Student: How does the starting design, a 63-residue minibinder, sit on its target, a BC1872 family protein from Brevibacillus?

Target sequence: MTMTEQQIVVTLATKVMGWSKEQIDFLYPAWNPLQNIADAWMIVEKFKTLRETNYLAYLVFYEHIPSSIYAITPRTICDAALEALELVA

Starting binder: RRPERIIREMLIFFDTHFGDAARALGIDLANGTEDDLEAFAARHPDAKRIWKDFIDMYFPGEQ

In silico complex, binder last:
Amino acid sequence: MTMTEQQIVVTLATKVMGWSKEQIDFLYPAWNPLQNIADAWMIVEKFKTLRETNYLAYLVFYEHIPSSIYAITPRTICDAALEALELVA
Amino acid sequence: RRPERIIREMLIFFDTHFGDAARALGIDLANGTEDDLEAFAARHPDAKRIWKDFIDMYFPGEQ
């Protein structure tokens, strides 16, 4: 049930960002949306583009983003993205 | 007119994630104002992207 940090990052890089395994091997751990807010925000930006191409994924993602600014963290962004991937798969 | 509480929360958010970078530029986000955040965002592209999205999220139609 519990994914490792590396498994989470690889899943988000492939399933959300659309990156190849080769790109991910080059980028990780420098790109880490679980630890870095700027990296996590790339996921937010990707889901914004999905409003036009996969509206359900877009809605599920935003429904799982905390409404409180203090609760928006690299981890909560990644968790919302994983939830969106699970529900629309 | 933007609610001061929401702007304060944004300042704390940016201090949490970018505070060291802001202090290196002489900007104290945690005790700052919206002008300080705007000045920091002008010099930090990642913060600018996030600031723009927060504005769109909490103040839609103002941009």
């Amino acid at each position: 049930m519990t994914m490792t940090e590396q498994q989470i990052v690889v899943t988000l890089a492939t399933k959300v960002m659309g990156w190849s395994k080769e790109q991910i091997d080059f980028l990780y751990p420098a790109w880490n949306p679980l630890q870095n807010i700027a990296d996590a925000w790339m996921i937010v930006e990707k889901f914004k583009t999905l409003r036009e191409t996969n509206y359900l994924a877009y809605l599920v993602f935003y429904e799982h983003i905390p409404s409180s600014i203090y609760a928006i963290t690299p981890r909560t962004i990644c968790d919302a993205a994983l939830e969106a991937l699970e529900l629309v798969a | 007119r933007r609610p001061e509480r929401i702007i304060r929360e944004m300042l704390i958010f940016f201090d949490t994630h970018f505070g060291d970078a802001a202090r290196a530029l002489g900007i104290d986000l945690a005790n700052g104002t919206e002008d300080d955040l705007e000045a920091f965002a002008a010099r930090h592209p990642d913060a600018k992207r996030i600031w723009k999205d927060f504005i769109d999220m909490y103040f839609p139609g103002e941009q």

Tutor: The structures are predictions, and every verdict on binding comes from them rather than from experiment. The binder uses its first and third helices. From the first, Glu9, Ile12, Phe13, His17 and Phe18 cover the target's Ile37, Ile69 and Tyr70. From the third, Ile50, Asp53, Phe54 and Met57 gather around the target's Trp41, while Arg49 and Asp53 form salt bridges with its Glu45 and Lys48, respectively.

Student: What happens with Glu9→Asp + Asp46→Glu + Ile50→Met in the binder?

Tutor: Glu9 rests on the target's Ile69 and Tyr70, Asp46 on Ala38, and Ile50 on Ile37 and Trp41. The modelled interface deteriorates. Asp9 and Met50 keep the same partners, but Glu46 only grazes Ala38. That looser fit may matter, though the three substitutions cannot be judged separately.

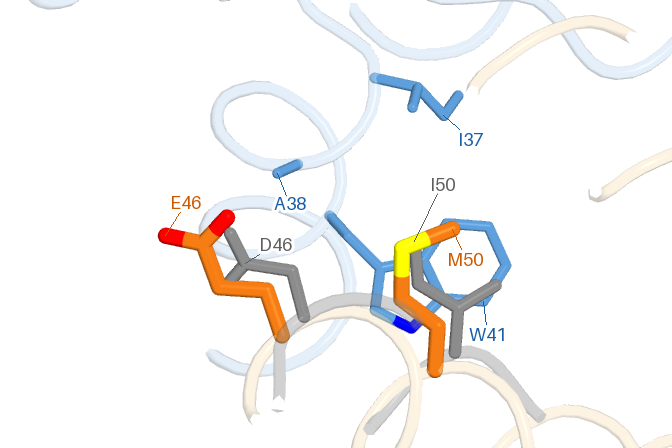
Ile50→Met and Asp46→Glu near the target's Ile37, Ala38 and Trp41, with old side chains gray, new ones orange and target residues blue. Only one of the repeated predictions is pictured each time, with dashes for its possible hydrogen bonds; the text goes by what most predictions agree on, which may be fewer bonds.

Student: And Ile12→Arg?

Tutor: Ile12 lies against the target's Tyr70. This candidate is about as likely to bind as the start, by the model, and is not kept. Arg12 also leans on Tyr70, probably using the hydrocarbon part of its side chain as isoleucine does.

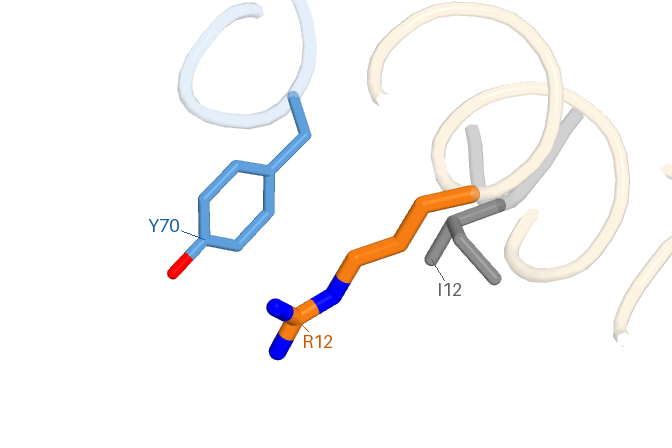
Ile12→Arg beside the target's Tyr70.

Student: What about Glu9→Leu + Asp53→Trp?

Tutor: Glu9 touches the target's Ile69 and Tyr70. Asp53 hydrogen-bonds to Trp41 and pairs with Lys48, but sits near the like charge of Glu45. The candidate is far less likely to bind, by the model, and has no reliable placement on the target. Tryptophan may be too bulky, or position 9 may need a polar tip.

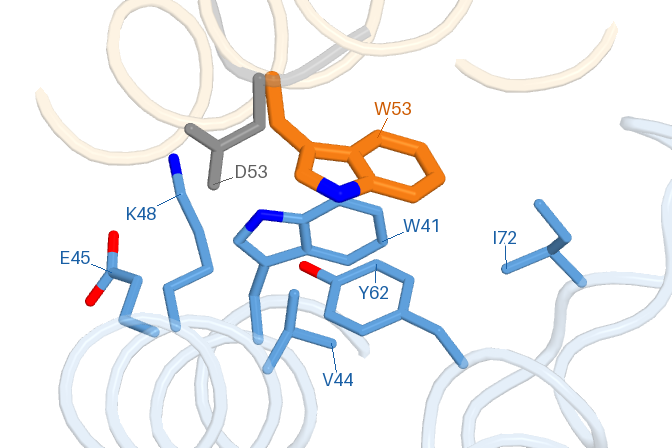
Asp53→Trp, laid onto the earlier design's pose, near the target's Trp41, Val44, Glu45 and Lys48.

Student: How does Glu9→Asp + Phe13→Gln + Ile50→Leu fare?

Tutor: Glu9 meets the target's Ile69 and Tyr70, Phe13 spans Ile37 and Ile69, and Ile50 contacts Ile37 and Trp41. The modelled interface deteriorates sharply, leaving the binder's position uncertain. A polar amide replacing a ring between two isoleucines is a plausible cause, but it is not tested alone.

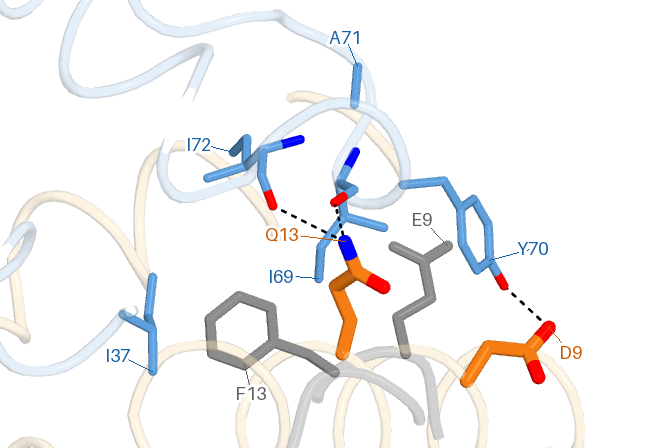
Phe13→Gln and Glu9→Asp near the target's Ile37, Ile69 and Tyr70.

Student: Suppose we take Glu9→Gln + Ile12→Arg + Asp53→Phe.

Tutor: Glu9 and Ile12 share the target's Tyr70, with Glu9 also on Ile69, while Asp53 has its polar links to Trp41 and Lys48. The modelled interface improves, making this the best design so far, and all three substitutions carry forward. Gln9 hydrogen-bonds to the backbone of Ile69, Arg12 stays on Tyr70, and Phe53 lies across Trp41, Val44, Glu45 and Lys48. The binder's Phe13 now reaches Trp41, and its His17 gains Thr73 and a hydrogen bond to the backbone of Ile72, though its Phe54 loses Ile72. Broader packing and removing an acid beside Glu45 may outweigh the lost polar links.

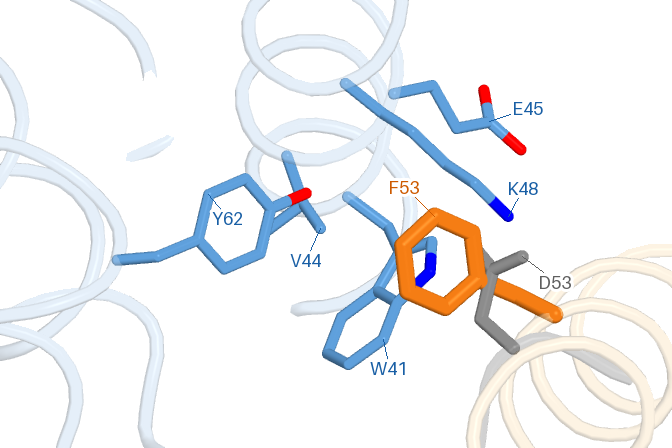
Asp53→Phe among the target's Trp41, Val44, Glu45 and Lys48.

Student: What does Phe54→Met do on that background?

Tutor: Phe54 sits against the target's Trp41 and Ile69. With methionine, the binder is more likely to bind, by the model, so this becomes the best design so far. Met54 touches the same residues, so the contacts alone do not explain the gain. A flexible nonpolar chain may settle between them more easily than a rigid ring.

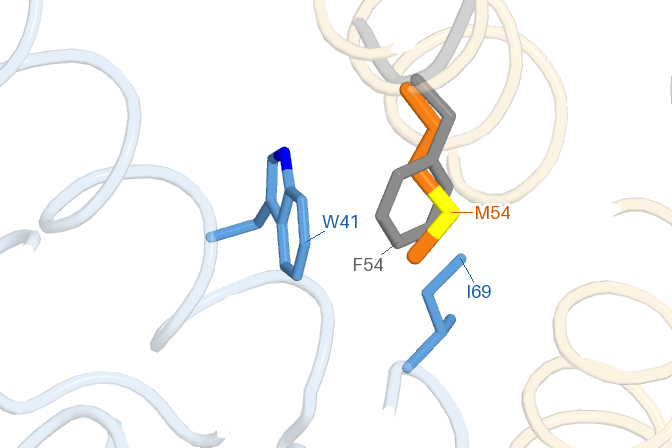
Phe54→Met beside the target's Trp41 and Ile69.

Student: And Ala21→Glu?

Tutor: Ala21, in the first helix, has no lasting contact with the target. The modelled interface is essentially unchanged, and alanine stays. Glu21 finds no partner either, which probably explains why the added charge matters so little.

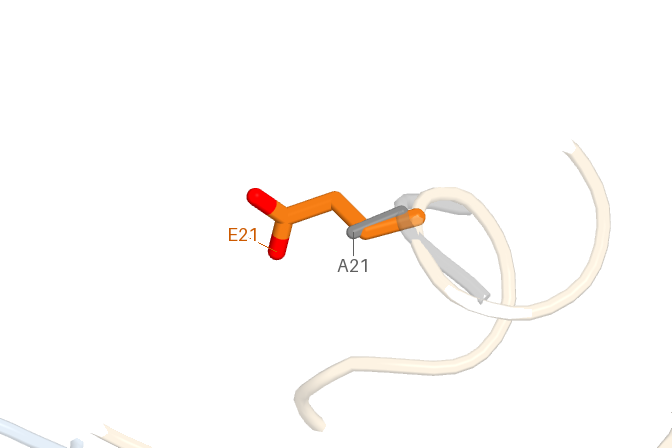
Ala21→Glu, with no target residue close enough to draw.

Student: How about Met10→Ile + Met54→Asn?

Tutor: In the best design so far, both methionines touch the target's Ile69, and Met54 also meets Trp41. Binding becomes much less likely, by the model. Ile10 and Asn54 still reach Ile69, but position 54 loses Trp41. The binder's Gln9 also lets go of Ile69, and its His17 of Thr73. Asparagine is probably too short and polar for this spot, although the branched Ile10 may contribute.

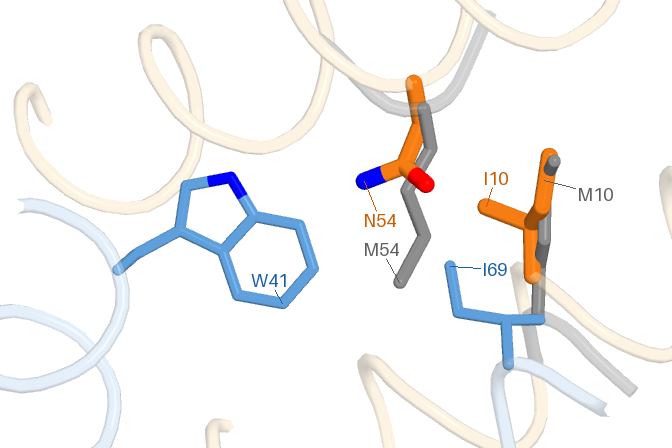
Met54→Asn and Met10→Ile near the target's Trp41 and Ile69.

Student: What comes of Phe13→Tyr + Ile50→Lys?

Tutor: Phe13 is now surrounded by the target's Ile37, Trp41, Ile69 and Ile72, and Ile50 rests on Ile37 and Trp41. The modelled interface deteriorates badly, and no dependable arrangement emerges. Each substitution brings a polar group into a greasy patch, where shedding water is costly, so either could be responsible.

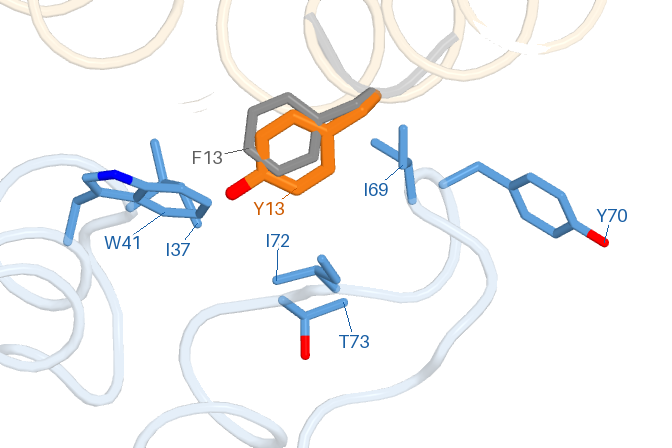
Phe13→Tyr, laid onto the earlier design's pose, among the target's Ile37, Trp41, Ile69 and Ile72.

Student: Does His44→Asn make a difference?

Tutor: His44 is in a binder loop and makes no regular contact with the target. The likelihood of binding holds about level, by the model, and histidine remains. Asn44 does not engage the target either, so there seems little to gain or lose.

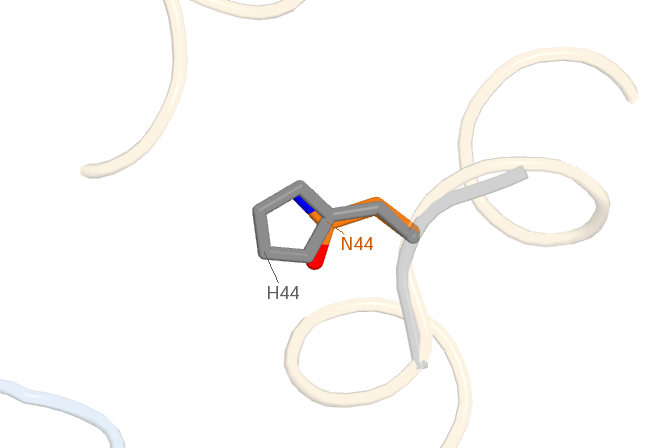
His44→Asn, with no target residue in drawing range.

Student: What about Phe53→Tyr + Tyr58→Ile?

Tutor: Phe53 covers the target's Trp41, Val44, Glu45 and Lys48, and Tyr58 lies on Ile69. This candidate is far less likely to bind, by the model. Yet Tyr53 keeps those partners and adds a hydrogen bond to the target's Tyr62, which the binder's Met57 now touches too, and Ile58 still meets Ile69. The binder's Phe13 does lose Trp41, hinting at disturbed central packing, but the contacts hardly explain so large a drop. An extra hydrogen bond is no guarantee of a better design.

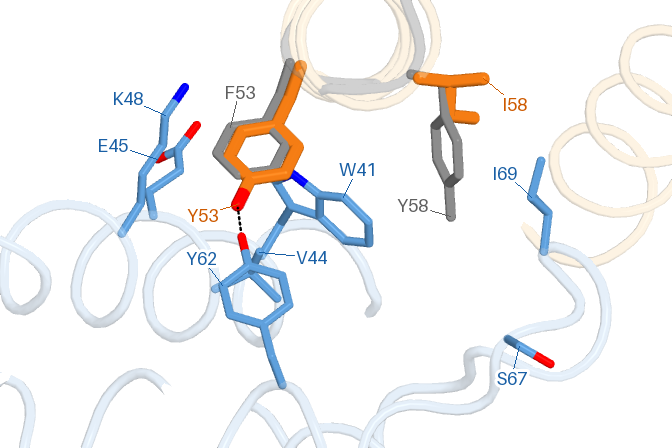
Phe53→Tyr and Tyr58→Ile near the target's Trp41, Tyr62 and Ile69.

Student: And Phe53→Asp by itself?

Tutor: That restores the starting residue where the ring lies over the target's Trp41, Val44, Glu45 and Lys48. The modelled interface deteriorates greatly. Asp53 regains its hydrogen bond to Trp41 and salt bridge with Lys48, but loses Val44 and again faces the negative Glu45. The binder's Phe13 loses Trp41, and its His17 loses Thr73. This isolates Phe53 as important and suggests that its packing, free of charge repulsion, is worth more than those polar links.

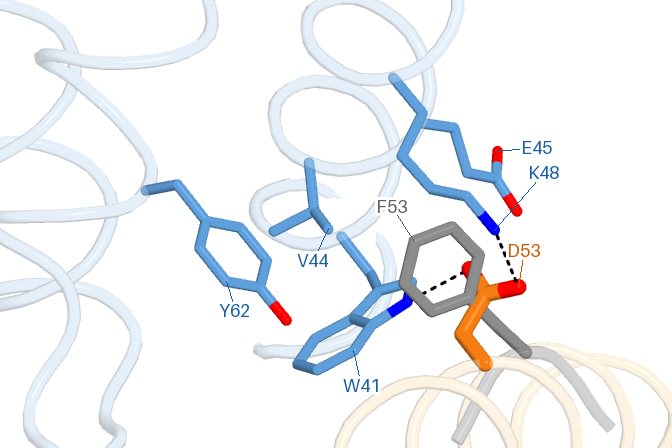
Phe53→Asp among the target's Trp41, Val44, Glu45 and Lys48.

Student: How does Gln9→Glu + Ile50→Met turn out?

Tutor: Gln9 touches the target's Ile69 and Tyr70 and hydrogen-bonds to the backbone of Ile69, while Ile50 sits on Ile37 and Trp41. The pair leaves the binder less likely to bind, by the model. Glu9 retains those interactions and Met50 adds Ala38, though the binder's His17 slips off Thr73. The cause is unclear. Met50 appears in an earlier losing candidate too, but never alone.

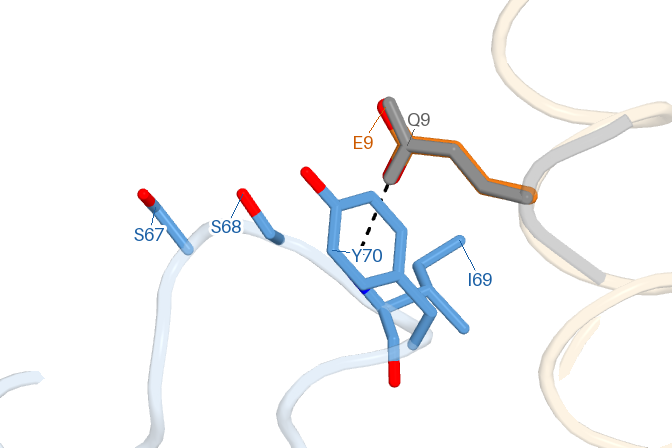
Gln9→Glu beside the target's Ile69 and Tyr70.

Student: What happens with Pro3→Arg + Trp51→Tyr?

Tutor: Neither Pro3, in the first helix, nor Trp51, in the third, is consistently in touch with the target. The modelled interface improves, and both substitutions enter the best design so far. The new residues make no stable target contact either, but the binder's Asp56 gains a salt bridge with the target's Lys48. The effect is presumably indirect, perhaps through how the helices settle, and cannot be assigned to either substitution.

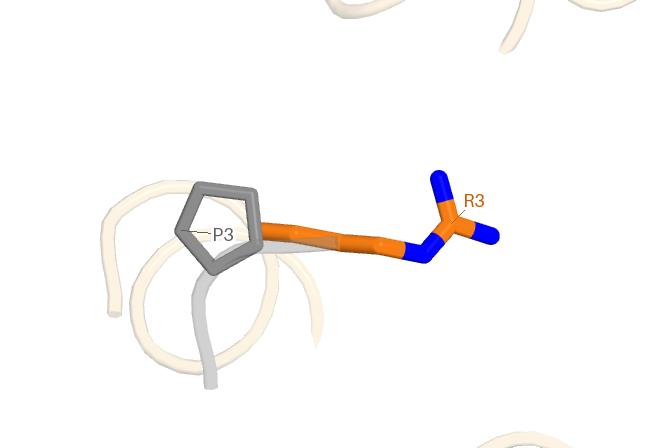
Pro3→Arg, with no target residue near enough to show.

Student: And Phe13→Arg?

Tutor: Phe13 fills the space among the target's Ile37, Trp41, Ile69 and Ile72. By the model, binding is far less likely, and the binder cannot be placed with confidence. This single substitution probably forces a charge into a nonpolar pocket. It fits the candidates carrying glutamine or tyrosine here, which also add polarity.

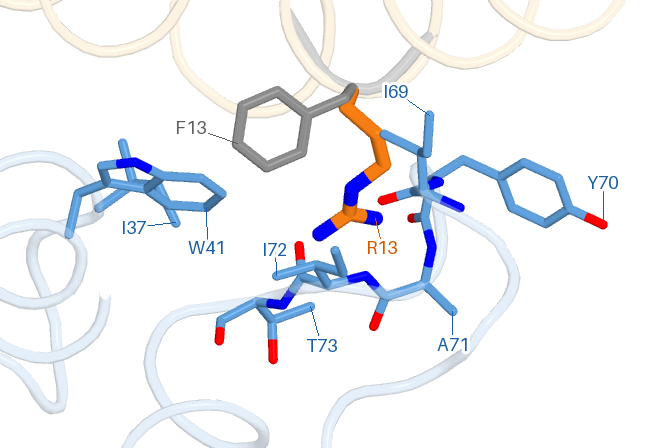
Phe13→Arg, laid onto the earlier design's pose, among the target's Ile37, Trp41, Ile69 and Ile72.

Student: What about Ile6→Phe + Phe18→Trp + Arg49→Ile?

Tutor: Ile6 just brushes the target's Ile69, and Phe18 rests on Ile37. Arg49 hydrogen-bonds to the backbone of Ala38 and forms a salt bridge with Glu45. The modelled interface deteriorates severely, with no trustworthy docking left. Isoleucine cannot supply either of arginine's polar interactions, and the larger rings may crowd their neighbours, but their shares are unknown.

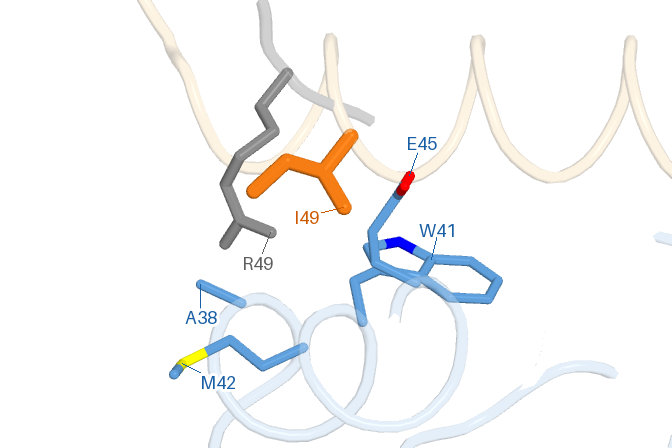
Arg49→Ile near the target's Ala38, Trp41, Met42 and Glu45.

Student: Which design comes out best overall?

Tutor: It is the one carrying Pro3→Arg + Glu9→Gln + Ile12→Arg + Trp51→Tyr + Asp53→Phe + Phe54→Met. Its interface is confidently predicted, and it is far more likely to bind than the start, by the model.

Final binder: RRRERIIRQMLRFFDTHFGDAARALGIDLANGTEDDLEAFAARHPDAKRIYKFMIDMYFPGEQ

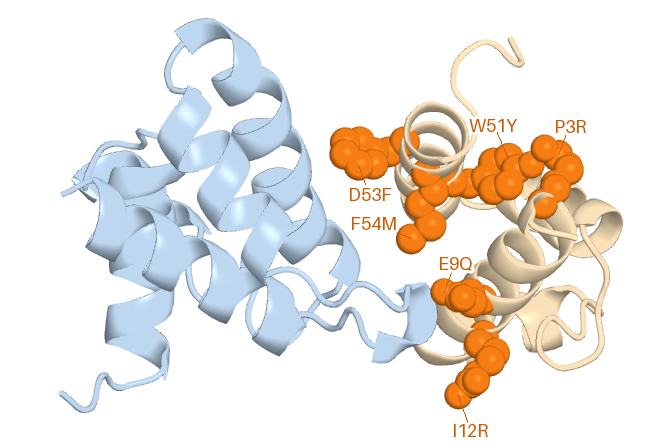
The whole final complex, with the target pale blue, the binder pale orange and side chains that differ from the start as orange spheres.

Student: So what does this target want from a binder?

Tutor: The predictions favor nonpolar cover over the target's Ile37, Trp41, Ile69 and Ile72. On the binder, that means phenylalanine at 13, an uncharged phenylalanine ring at 53 reaching from Trp41 to Lys48, and flexible methionine at 54. Single substitutions support those three choices. Met10, Phe18, Ile50 and Tyr58 extend the packing, though their individual worth is less certain.

Around that centre, the favored design places polar partners: Gln9 and His17 hydrogen-bond to the target's backbone at Ile69 and Ile72, Arg49 pairs with its Glu45, and Asp56 with its Lys48. Binder position 12 accepts isoleucine or arginine, and positions 21 and 44 tolerate the substitutions tried.

The predictions argue most clearly against arginine at 13 and aspartate at 53, beside the target's Glu45. More tentatively, they discourage other polar side chains at 13, 50 and 54, a larger ring at 53, and giving up Arg49.